# Mutating a nanobody against the phosphocarrier protein HPr

Target, HPr: MKIRLNDSTDATEIVSIANRFKNCDIDAQFGRYVIDLKSILGVLSFGLPKDIDINIMGPEIDIEIFNKAIKKWRV

Starting nanobody (numbered sequentially, not by an antibody scheme): EVQLVESGGGLVQPGGSLRLSCAASGFTSDIKVYGWFRQAPGQEREFVALIQVDEGKTDYSDSAKGRFTISRDNAKNTVYLQMNSLKPEDTGVYFCAAINTKKKGGPFRLGEYWGQGTQVTVSS

Modelled complex:
């Protein structure tokens, strides 16, 4: 899923959401670089605003809930 | 490998000031971002401030804006957090963090490094 984060407020919110999913591995990728979406400093290191690719691995129900929760940033 | 060592914590009265330091050593040339975080007893670690190395761009949490200033001394590989107008709710352990690139085969994973923390206590 591709999303757009505009500022540190967006980054803080999405990182908080990601940290609710204890049983999921959630990657954020820009170009050749990958970070853990649960890391606020990692997300901010991309230099916002930025379009980033999100990949979540885990239980199917958690993936569905997570993708719904971040839909507002979808591009 | 990067090592981060915080210093400058202590006990201060409400309204007082402290300056925290974070000395970075090791492979620091590839660091992209430094940050300060804090953790109060019984709470999750929270973002305070960051500085991007390339352009010096800063960002702050709402609780830090107007009271705290992050800065960096490039010559000393040291990042500072100037904390003014301190309040009891600023009490906690303050951690320095850094992000750098690691170049290996496949996608480049950004490496994240943390210091051990320094205690700040704001109490009368």
């Amino acid at each position: 899923m591709k999303i757009r984060l505009n500022d540190s407020t967006d980054a803080t919110e999405i990182v908080s959401i990601a940290n609710r999913f204890k049983n999921c591995d959630i990657d954020a990728q820009f170009g050749r670089y990958v970070i853990d979406l649960k890391s606020i400093l990692g997300v901010l290191s991309f230099g916002l605003p930025k379009d980033i690719d999100i990949n979540i691995m885990g239980p199917e129900i958690d993936i569905e809930i997570f993708n719904k929760a971040i839909k507002k940033w979808r591009v | 490998e990067v090592q981060l060592v915080e210093s400058g914590g202590g006990l201060v009265q409400p309204g007082g000031s402290l300056r925290l330091s974070c000395a970075a050593s090791g492979f620091t040339s590839d660091i992209k971002v430094y940050g300060w975080f804090r953790q109060a007893p019984g709470q999750e670690r929270e973002f305070v401030a960051l500085i991007q190395v390339d352009e010096g761009k800063t960002d702050y949490s709402d609780s830090a804006k107007g009271r705290f200033t992050i800065s960096r001394d490039n010559a000393k590989n040291t990042v500072y957090l100037q904390m003014n107008s301190l309040k009891p709710e600023d009490t906690g352990v303050y951690f320095c963090a850094a992000i750098n690139t690691k170049k290996k085969g496949g996608p480049f994973r950004l490496g994240e490094y943390w210091g051990q923390g320094t205690q700040v206590t704001v109490s009368s």

All structures and binding outcomes described here are computed predictions, not measurements.

## 1. G35V+Q52M+I99F+E112Y

G35V+Q52M+I99F+E112Y scored below the starting nanobody, which remained the working design. Originally, binder Ile99 lay against target Leu41 and Gly42, binder Glu112 hydrogen-bonded to target Ser39, and binder Gly35 and Gln52 only grazed HPr. The mutant could not be placed reliably, so its contacts are unknown. Larger side chains may have crowded target Leu41, but no single mutation can be blamed.

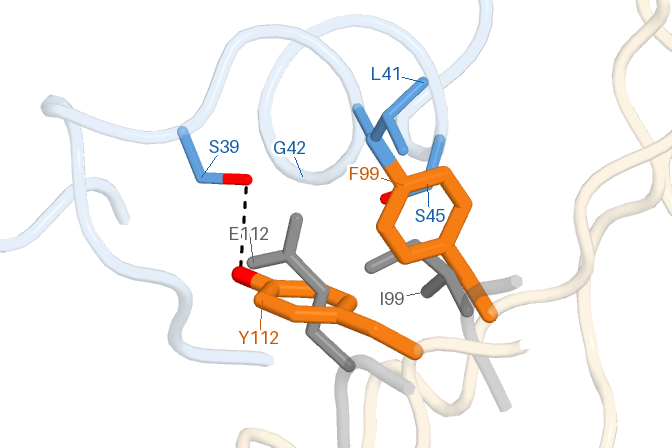
I99F and E112Y near target Ser39, Leu41, Gly42 and Ser45, with old side chains gray, new ones orange and target residues blue. In every panel, a dashed line is a polar contact in that particular model; the text follows the consensus of the predictions, so the two can differ.

## 2. Q52F+K103P

Q52F+K103P was predicted to be strongly beneficial and became the working design. In CDR2, Gln52 had only brushed target Leu44 and Gly47, whereas Phe52 rested on target Ser45 and Gly47. Such small residues leave backbone exposed, which plausibly suits a flat ring. Binder Glu112 and Trp114 also reached target Leu41, and binder Lys32 hydrogen-bonded to the target's Ser45 backbone. Binder position 103 made no lasting contact either way, though proline may have stiffened CDR3.

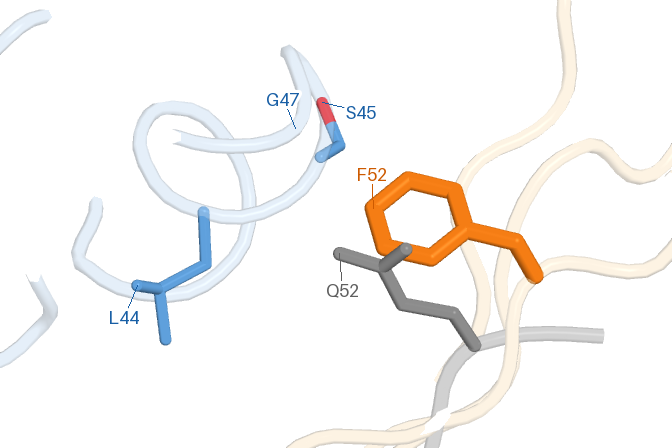
Q52F beside target Leu44, Ser45 and Gly47.

## 3. P107L+F108I

By the model, P107L+F108I was less likely to bind, and it was set aside. Binder Leu107 reached target Arg32 and Val34, which proline had not. Binder Ile108 added a backbone hydrogen bond to target Arg32, while its packing shifted from that residue to target Tyr33. Losses elsewhere may have outweighed these gains, since binder Glu112 and Trp114 came away from target Leu41.

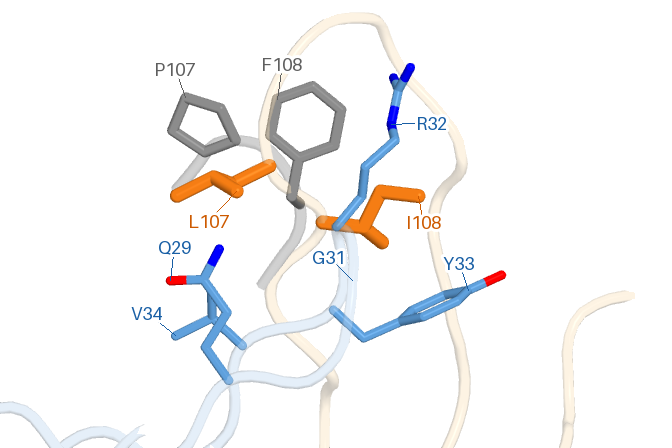
P107L and F108I with target Arg32, Tyr33 and Val34.

## 4. F52E+R109W

F52E+R109W scored far below the working design. It removed both the binder ring covering target Ser45 and Gly47 and the arginine that formed a salt bridge with target Asp27. No dependable complex emerged to show what replaced them. Burying glutamate against an uncharged patch could be costly, but the two mutations were not separated.

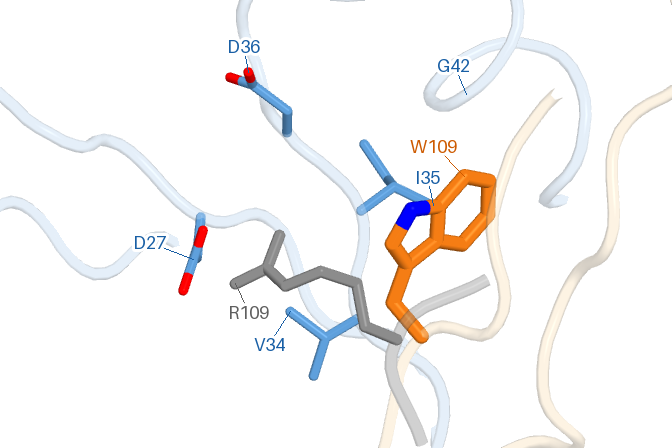
R109W, overlaid on the earlier design's pose, near target Asp27 and Val34.

## 5. P103E+E112D

P103E+E112D was predicted to be strongly deleterious. Binder Asp112 kept the hydrogen bond to target Ser39 but, one methylene shorter, no longer met target Leu41. Binder Trp114 also left that leucine, and binder Lys32 lost its bond to target Ser45. Binder position 103 still had no stable contact, so any effect there was probably indirect.

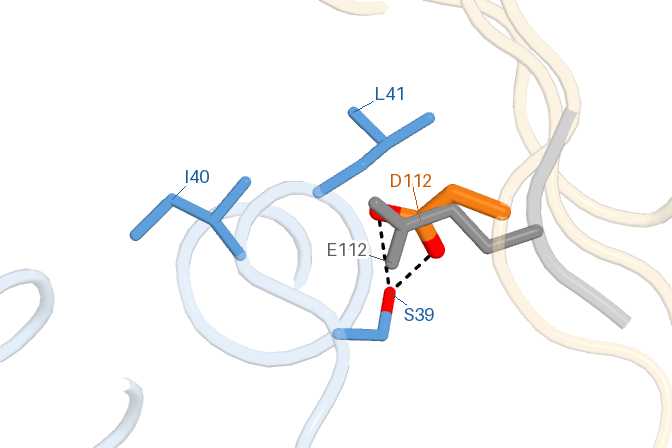
E112D near target Ser39, Ile40 and Leu41, with the old binder overlaid on the new pose.

## 6. K57R+I99V+P107L+F108I

K57R+I99V+P107L+F108I scored above the working design and replaced it. Where binder Lys57 had skimmed target Leu48, Arg57 hydrogen-bonded to its backbone and lay over target Gly47. Binder Val99 kept isoleucine's contacts with target Leu41 and Ser45, and binder Ala97 now met Leu41 too. Binder Leu107 and Ile108 lined the target from Arg32 to Val34. Because P107L+F108I alone had scored lower in mutant 3, the difference came from K57R, I99V or both.

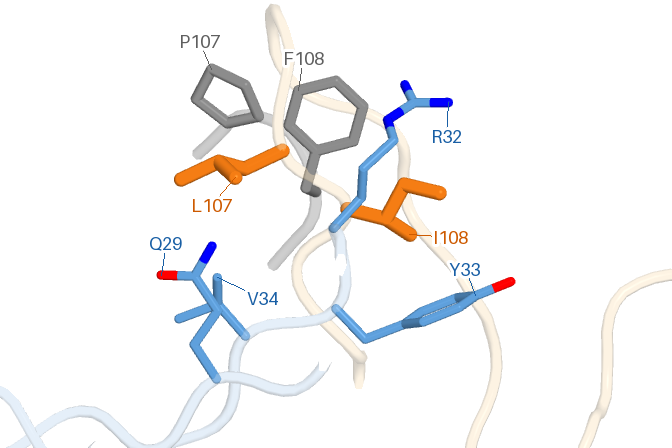
P107L and F108I alongside target Gln29, Arg32, Tyr33 and Val34.

## 7. V99H+L107M

The model made V99H+L107M much less likely to bind. Binder His99 added contact with target Gly42, and binder Met107 with target Gln29. However, binder Ala97 and Trp114 lost target Leu41, and binder Arg57 slipped off target Gly47. A bulky, polar imidazole may sit poorly beside a leucine and displace its neighbours.

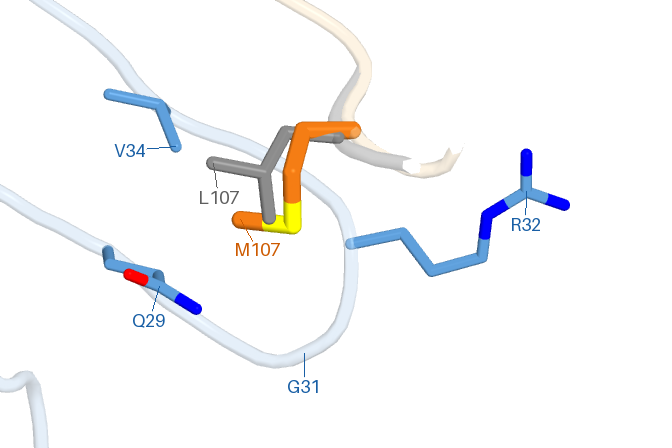
L107M near target Gln29, Arg32 and Val34.

## 8. I108Q+E112D

I108Q+E112D was predicted to be deleterious. Both binder positions kept their partners: Gln108 held the backbone bonds to target Arg32 and Val34, and Asp112 still met target Ser39 and Leu41. The contacts therefore do not explain the drop, although isoleucine generally favors an extended strand more than glutamine does.

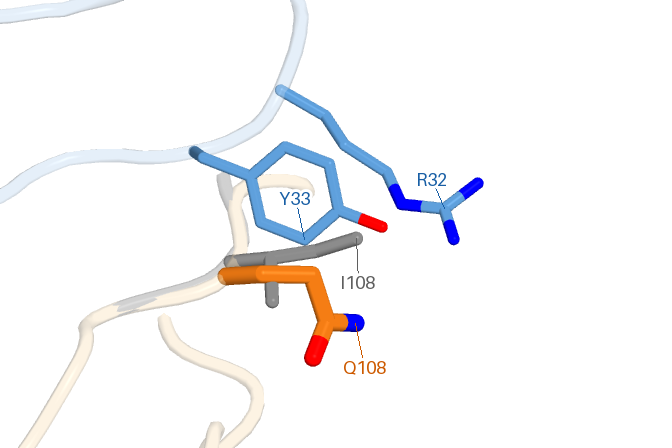
I108Q beside target Arg32 and Tyr33.

## 9. L50I+R109W

L50I+R109W was predicted to be neutral and was not carried forward. Binder Ile50 kept target Leu44 and added target Leu41, which binder Glu112 released. Binder Trp109 stayed against target Val34 but gave up the salt bridge to target Asp27. Either that bridge contributed little, as is common for exposed charge pairs, or new packing offset its loss. This hints that F52E was the greater problem in mutant 4.

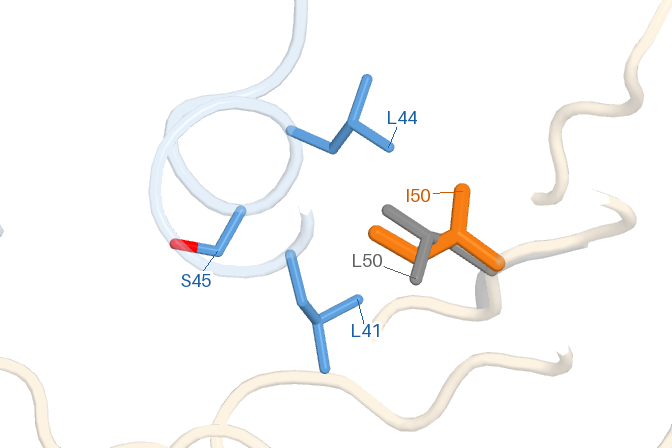
L50I with target Leu41, Leu44 and Ser45.

## 10. F52R+R57A

With F52R+R57A, the nanobody scored far below the working design. Binder Arg52 hydrogen-bonded to the backbone of target Leu44 and Ser45, but Ala57 made no lasting contact. Neither position now covered target Gly47, and the bond to target Leu48 was gone. Packing around target Leu41 also thinned. The new hydrogen bonds apparently could not repay these losses.

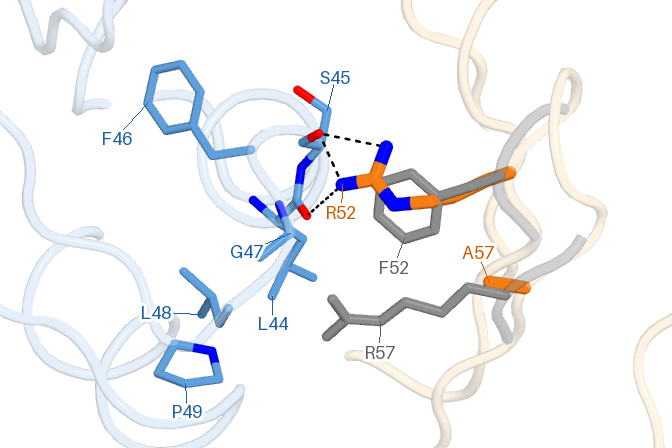
F52R and R57A along the target from Leu44 to Pro49.

## 11. R57V+G106Y

R57V+G106Y was less likely to bind, according to the model. Binder Tyr106 kept glycine's backbone bond to target Arg32 and also leaned against that residue. Binder Val57, however, lost target Gly47 and Leu48. That loss is the likelier cause, since valine has neither arginine's reach nor a side-chain hydrogen-bond donor.

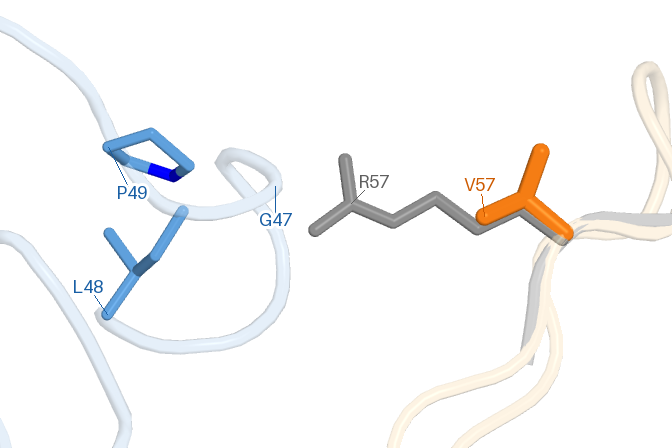
R57V near target Gly47, Leu48 and Pro49.

## 12. K32L+A98M

The prediction for K32L+A98M was deleterious. Binder Leu32 lost lysine's faint contact with target Ser45, and binder Met98, like alanine, hardly reached target Leu41. The main changes lay elsewhere: binder Arg57 released target Gly47 and Leu48, and binder Ala97 left target Leu41. Binder Val33 and Glu112 gained contacts, suggesting an overall shift that cost more than it returned.

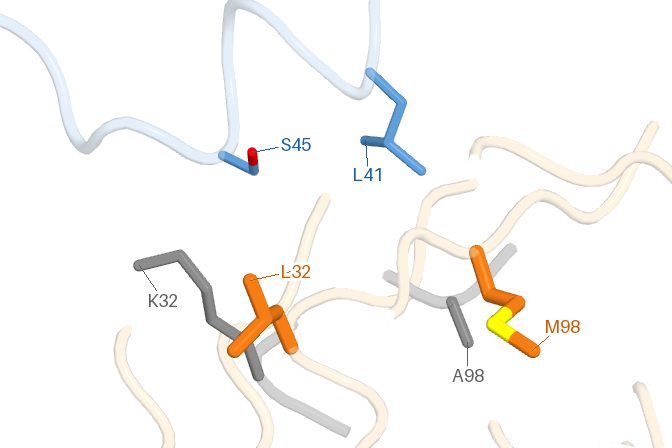
K32L and A98M with target Leu41 and Ser45.

## 13. V33A+F52W

V33A+F52W scored below the working design. Binder Trp52 covered target Ser45 and Gly47 as phenylalanine had, and added a hydrogen bond to the Ser45 backbone. Binder Ala33 lost valine's contact with the same serine. A gap at position 33 or an awkward fit of the larger ring could each account for the result.

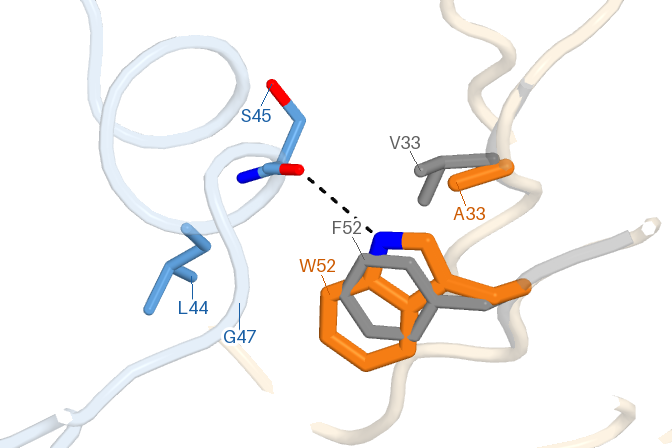
V33A and F52W beside target Leu44, Ser45 and Gly47.

## 14. K32I+A97V

K32I+A97V was more likely to bind, by the model, and became the working design. Binder Val97 touched target Leu41 as alanine had, binder Ile32 made no stable contact, and binder Val99 lost target Ser45. No new partner explains the gain. Valine may have filled the space beside target Leu41 more snugly, though an indirect effect of K32I is also possible.

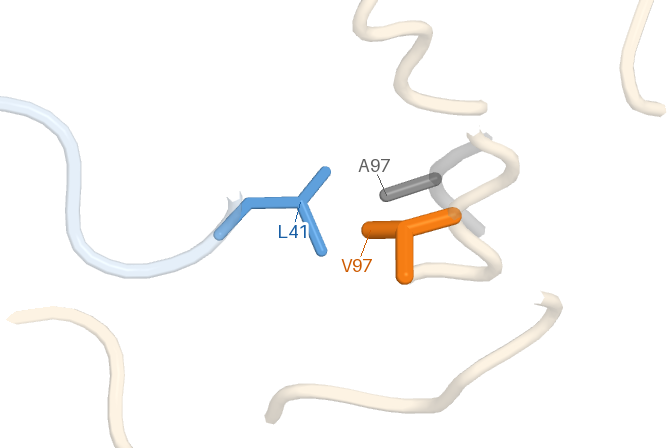
A97V next to target Leu41.

## 15. V99I+R109K+L110Y+Y113E

V99I+R109K+L110Y+Y113E was predicted to be strongly deleterious. Binder Leu110 had rested on target Ile35, and Tyr110 spread further to target Tyr33, Ser45 and Phe46. Binder Ile99 also reached target Ser45. Meanwhile, binder Lys109 lost the salt bridge to target Asp27, binder Glu113 had no steady partner, and binder Arg57 lost target Gly47 and Leu48. Extra bulk in CDR3 may have levered CDR2 away.

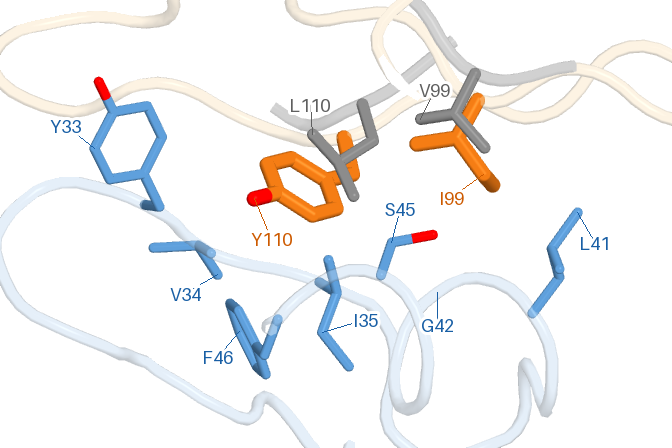
L110Y and V99I among target Tyr33, Ile35, Leu41, Ser45 and Phe46.

## 16. F52A+V97A+G106D+E112L

F52A+V97A+G106D+E112L fell far below the working design. Binder Ala52 no longer reached target Ser45 or Gly47, and binder Leu112 touched target Ser39 without hydrogen-bonding to it. Binder Arg57 switched its backbone partner from target Leu48 to Ser45, while binder Ala97 and Asp106 kept their contacts. Losing the ring and the serine bond probably mattered, but their shares cannot be separated.

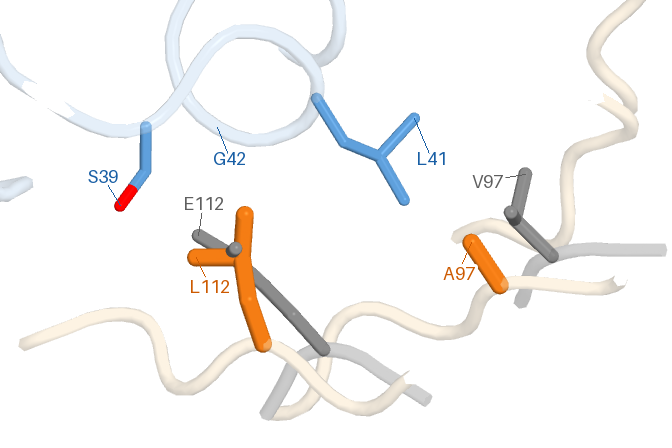
E112L and V97A near target Ser39, Leu41 and Gly42.

## 17. R57A+V97A

By the model, R57A+V97A was far less likely to bind. Binder Ala57 lost target Gly47 and Leu48, and binder Ala97 only grazed target Leu41. Other contacts were unchanged, which suggests that the trimmed side chains themselves mattered. Every mutant that replaced binder Arg57 had scored lower, though each carried a second mutation.

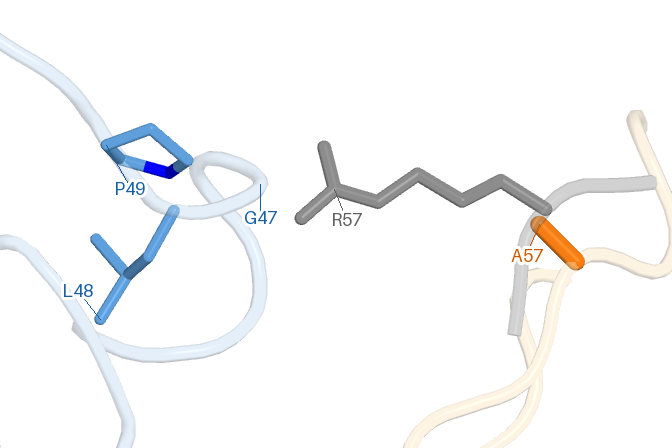
R57A beside target Gly47, Leu48 and Pro49.

## 18. V97I+V99I

V97I+V99I was predicted to be highly deleterious. Both binder isoleucines still met target Leu41, and Ile99 added target Ser45, so lost contacts do not explain it. Each side chain grew by just one carbon. Ile99 had been accommodated alongside Ala97 in the starting nanobody, so their combined volume may have exceeded the space around the target leucine.

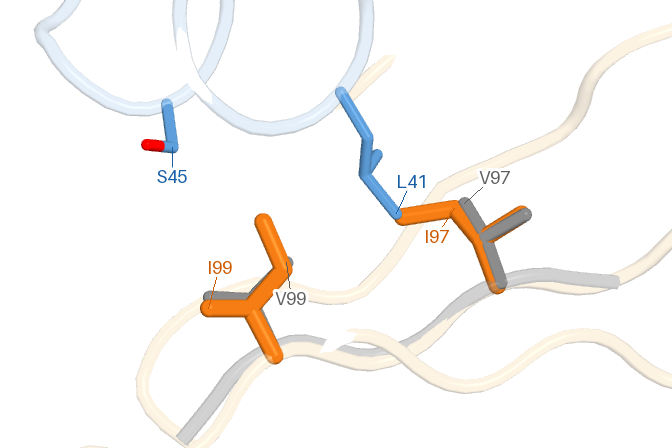
V97I and V99I with target Leu41 and Ser45.

## 19. G106D+E112S

G106D+E112S scored below the working design and was dropped. Binder Asp106 retained the backbone bond to target Arg32, while binder Ser112 still touched target Leu41 but lost the hydrogen bond to target Ser39. Serine was probably too short to reach it, and new contacts by binder Val99 and Leu110 apparently did not compensate. A cost from G106D cannot be excluded.

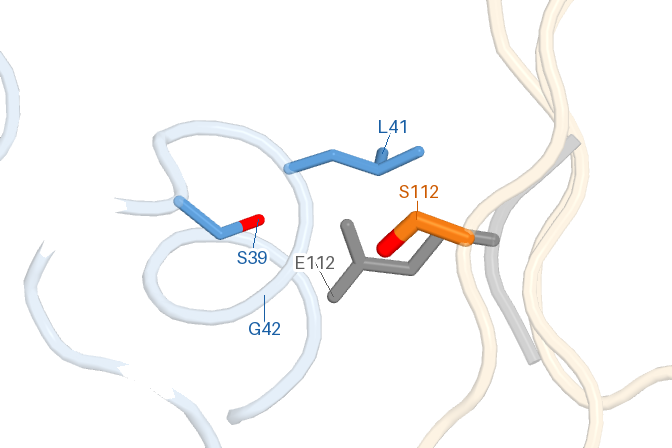
E112S near target Ser39, Leu41 and Gly42.

## What HPr wants from a binder

The best design was mutant 14, which scored far above the start and carried K32I+Q52F+K57R+A97V+I99V+K103P+P107L+F108I. Its interface was predicted with confidence.

Final sequence: EVQLVESGGGLVQPGGSLRLSCAASGFTSDIIVYGWFRQAPGQEREFVALIFVDEGRTDYSDSAKGRFTISRDNAKNTVYLQMNSLKPEDTGVYFCVAVNTKPKGGLIRLGEYWGQGTQVTVSS

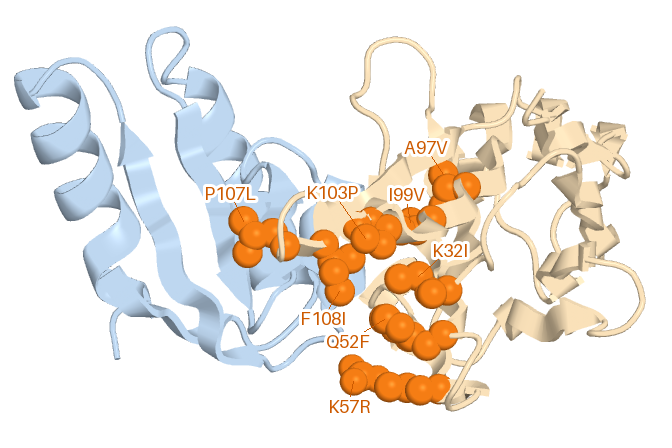
The whole final complex, with HPr pale blue, the nanobody pale orange and side chains that differ from the start as orange spheres.

The predictions favor a closely fitted hydrophobic surface against the target helix bearing Ile40, Leu41 and Leu44. Binder Phe37, Val97, Val99 and Trp114 surrounded target Leu41, while binder Phe47 and Leu50 covered target Leu44. At the rim, they favor glutamate at binder position 112, long enough to lie along target Leu41 while hydrogen-bonding to target Ser39.

In CDR2, they favor phenylalanine at 52 over target Ser45 and Gly47, and arginine at 57 reaching the backbone of target Leu48. In CDR3, they favor backbone pairing with target Arg32 and Val34. Hydrophobic binder Leu107 and Ile108 served there, but scored well only together with K57R+I99V. The salt bridge from binder Arg109 to target Asp27 appeared more negotiable.

Since mutations always came in groups, the cautions are inferences. The predictions argue against enlarging the binder's valines at 97 and 99, shortening 57 or 112, and putting a small or charged residue at 52. They also argue against extra bulk that gains a local contact while loosening the hold on target Leu41 or the Gly47–Leu48 loop.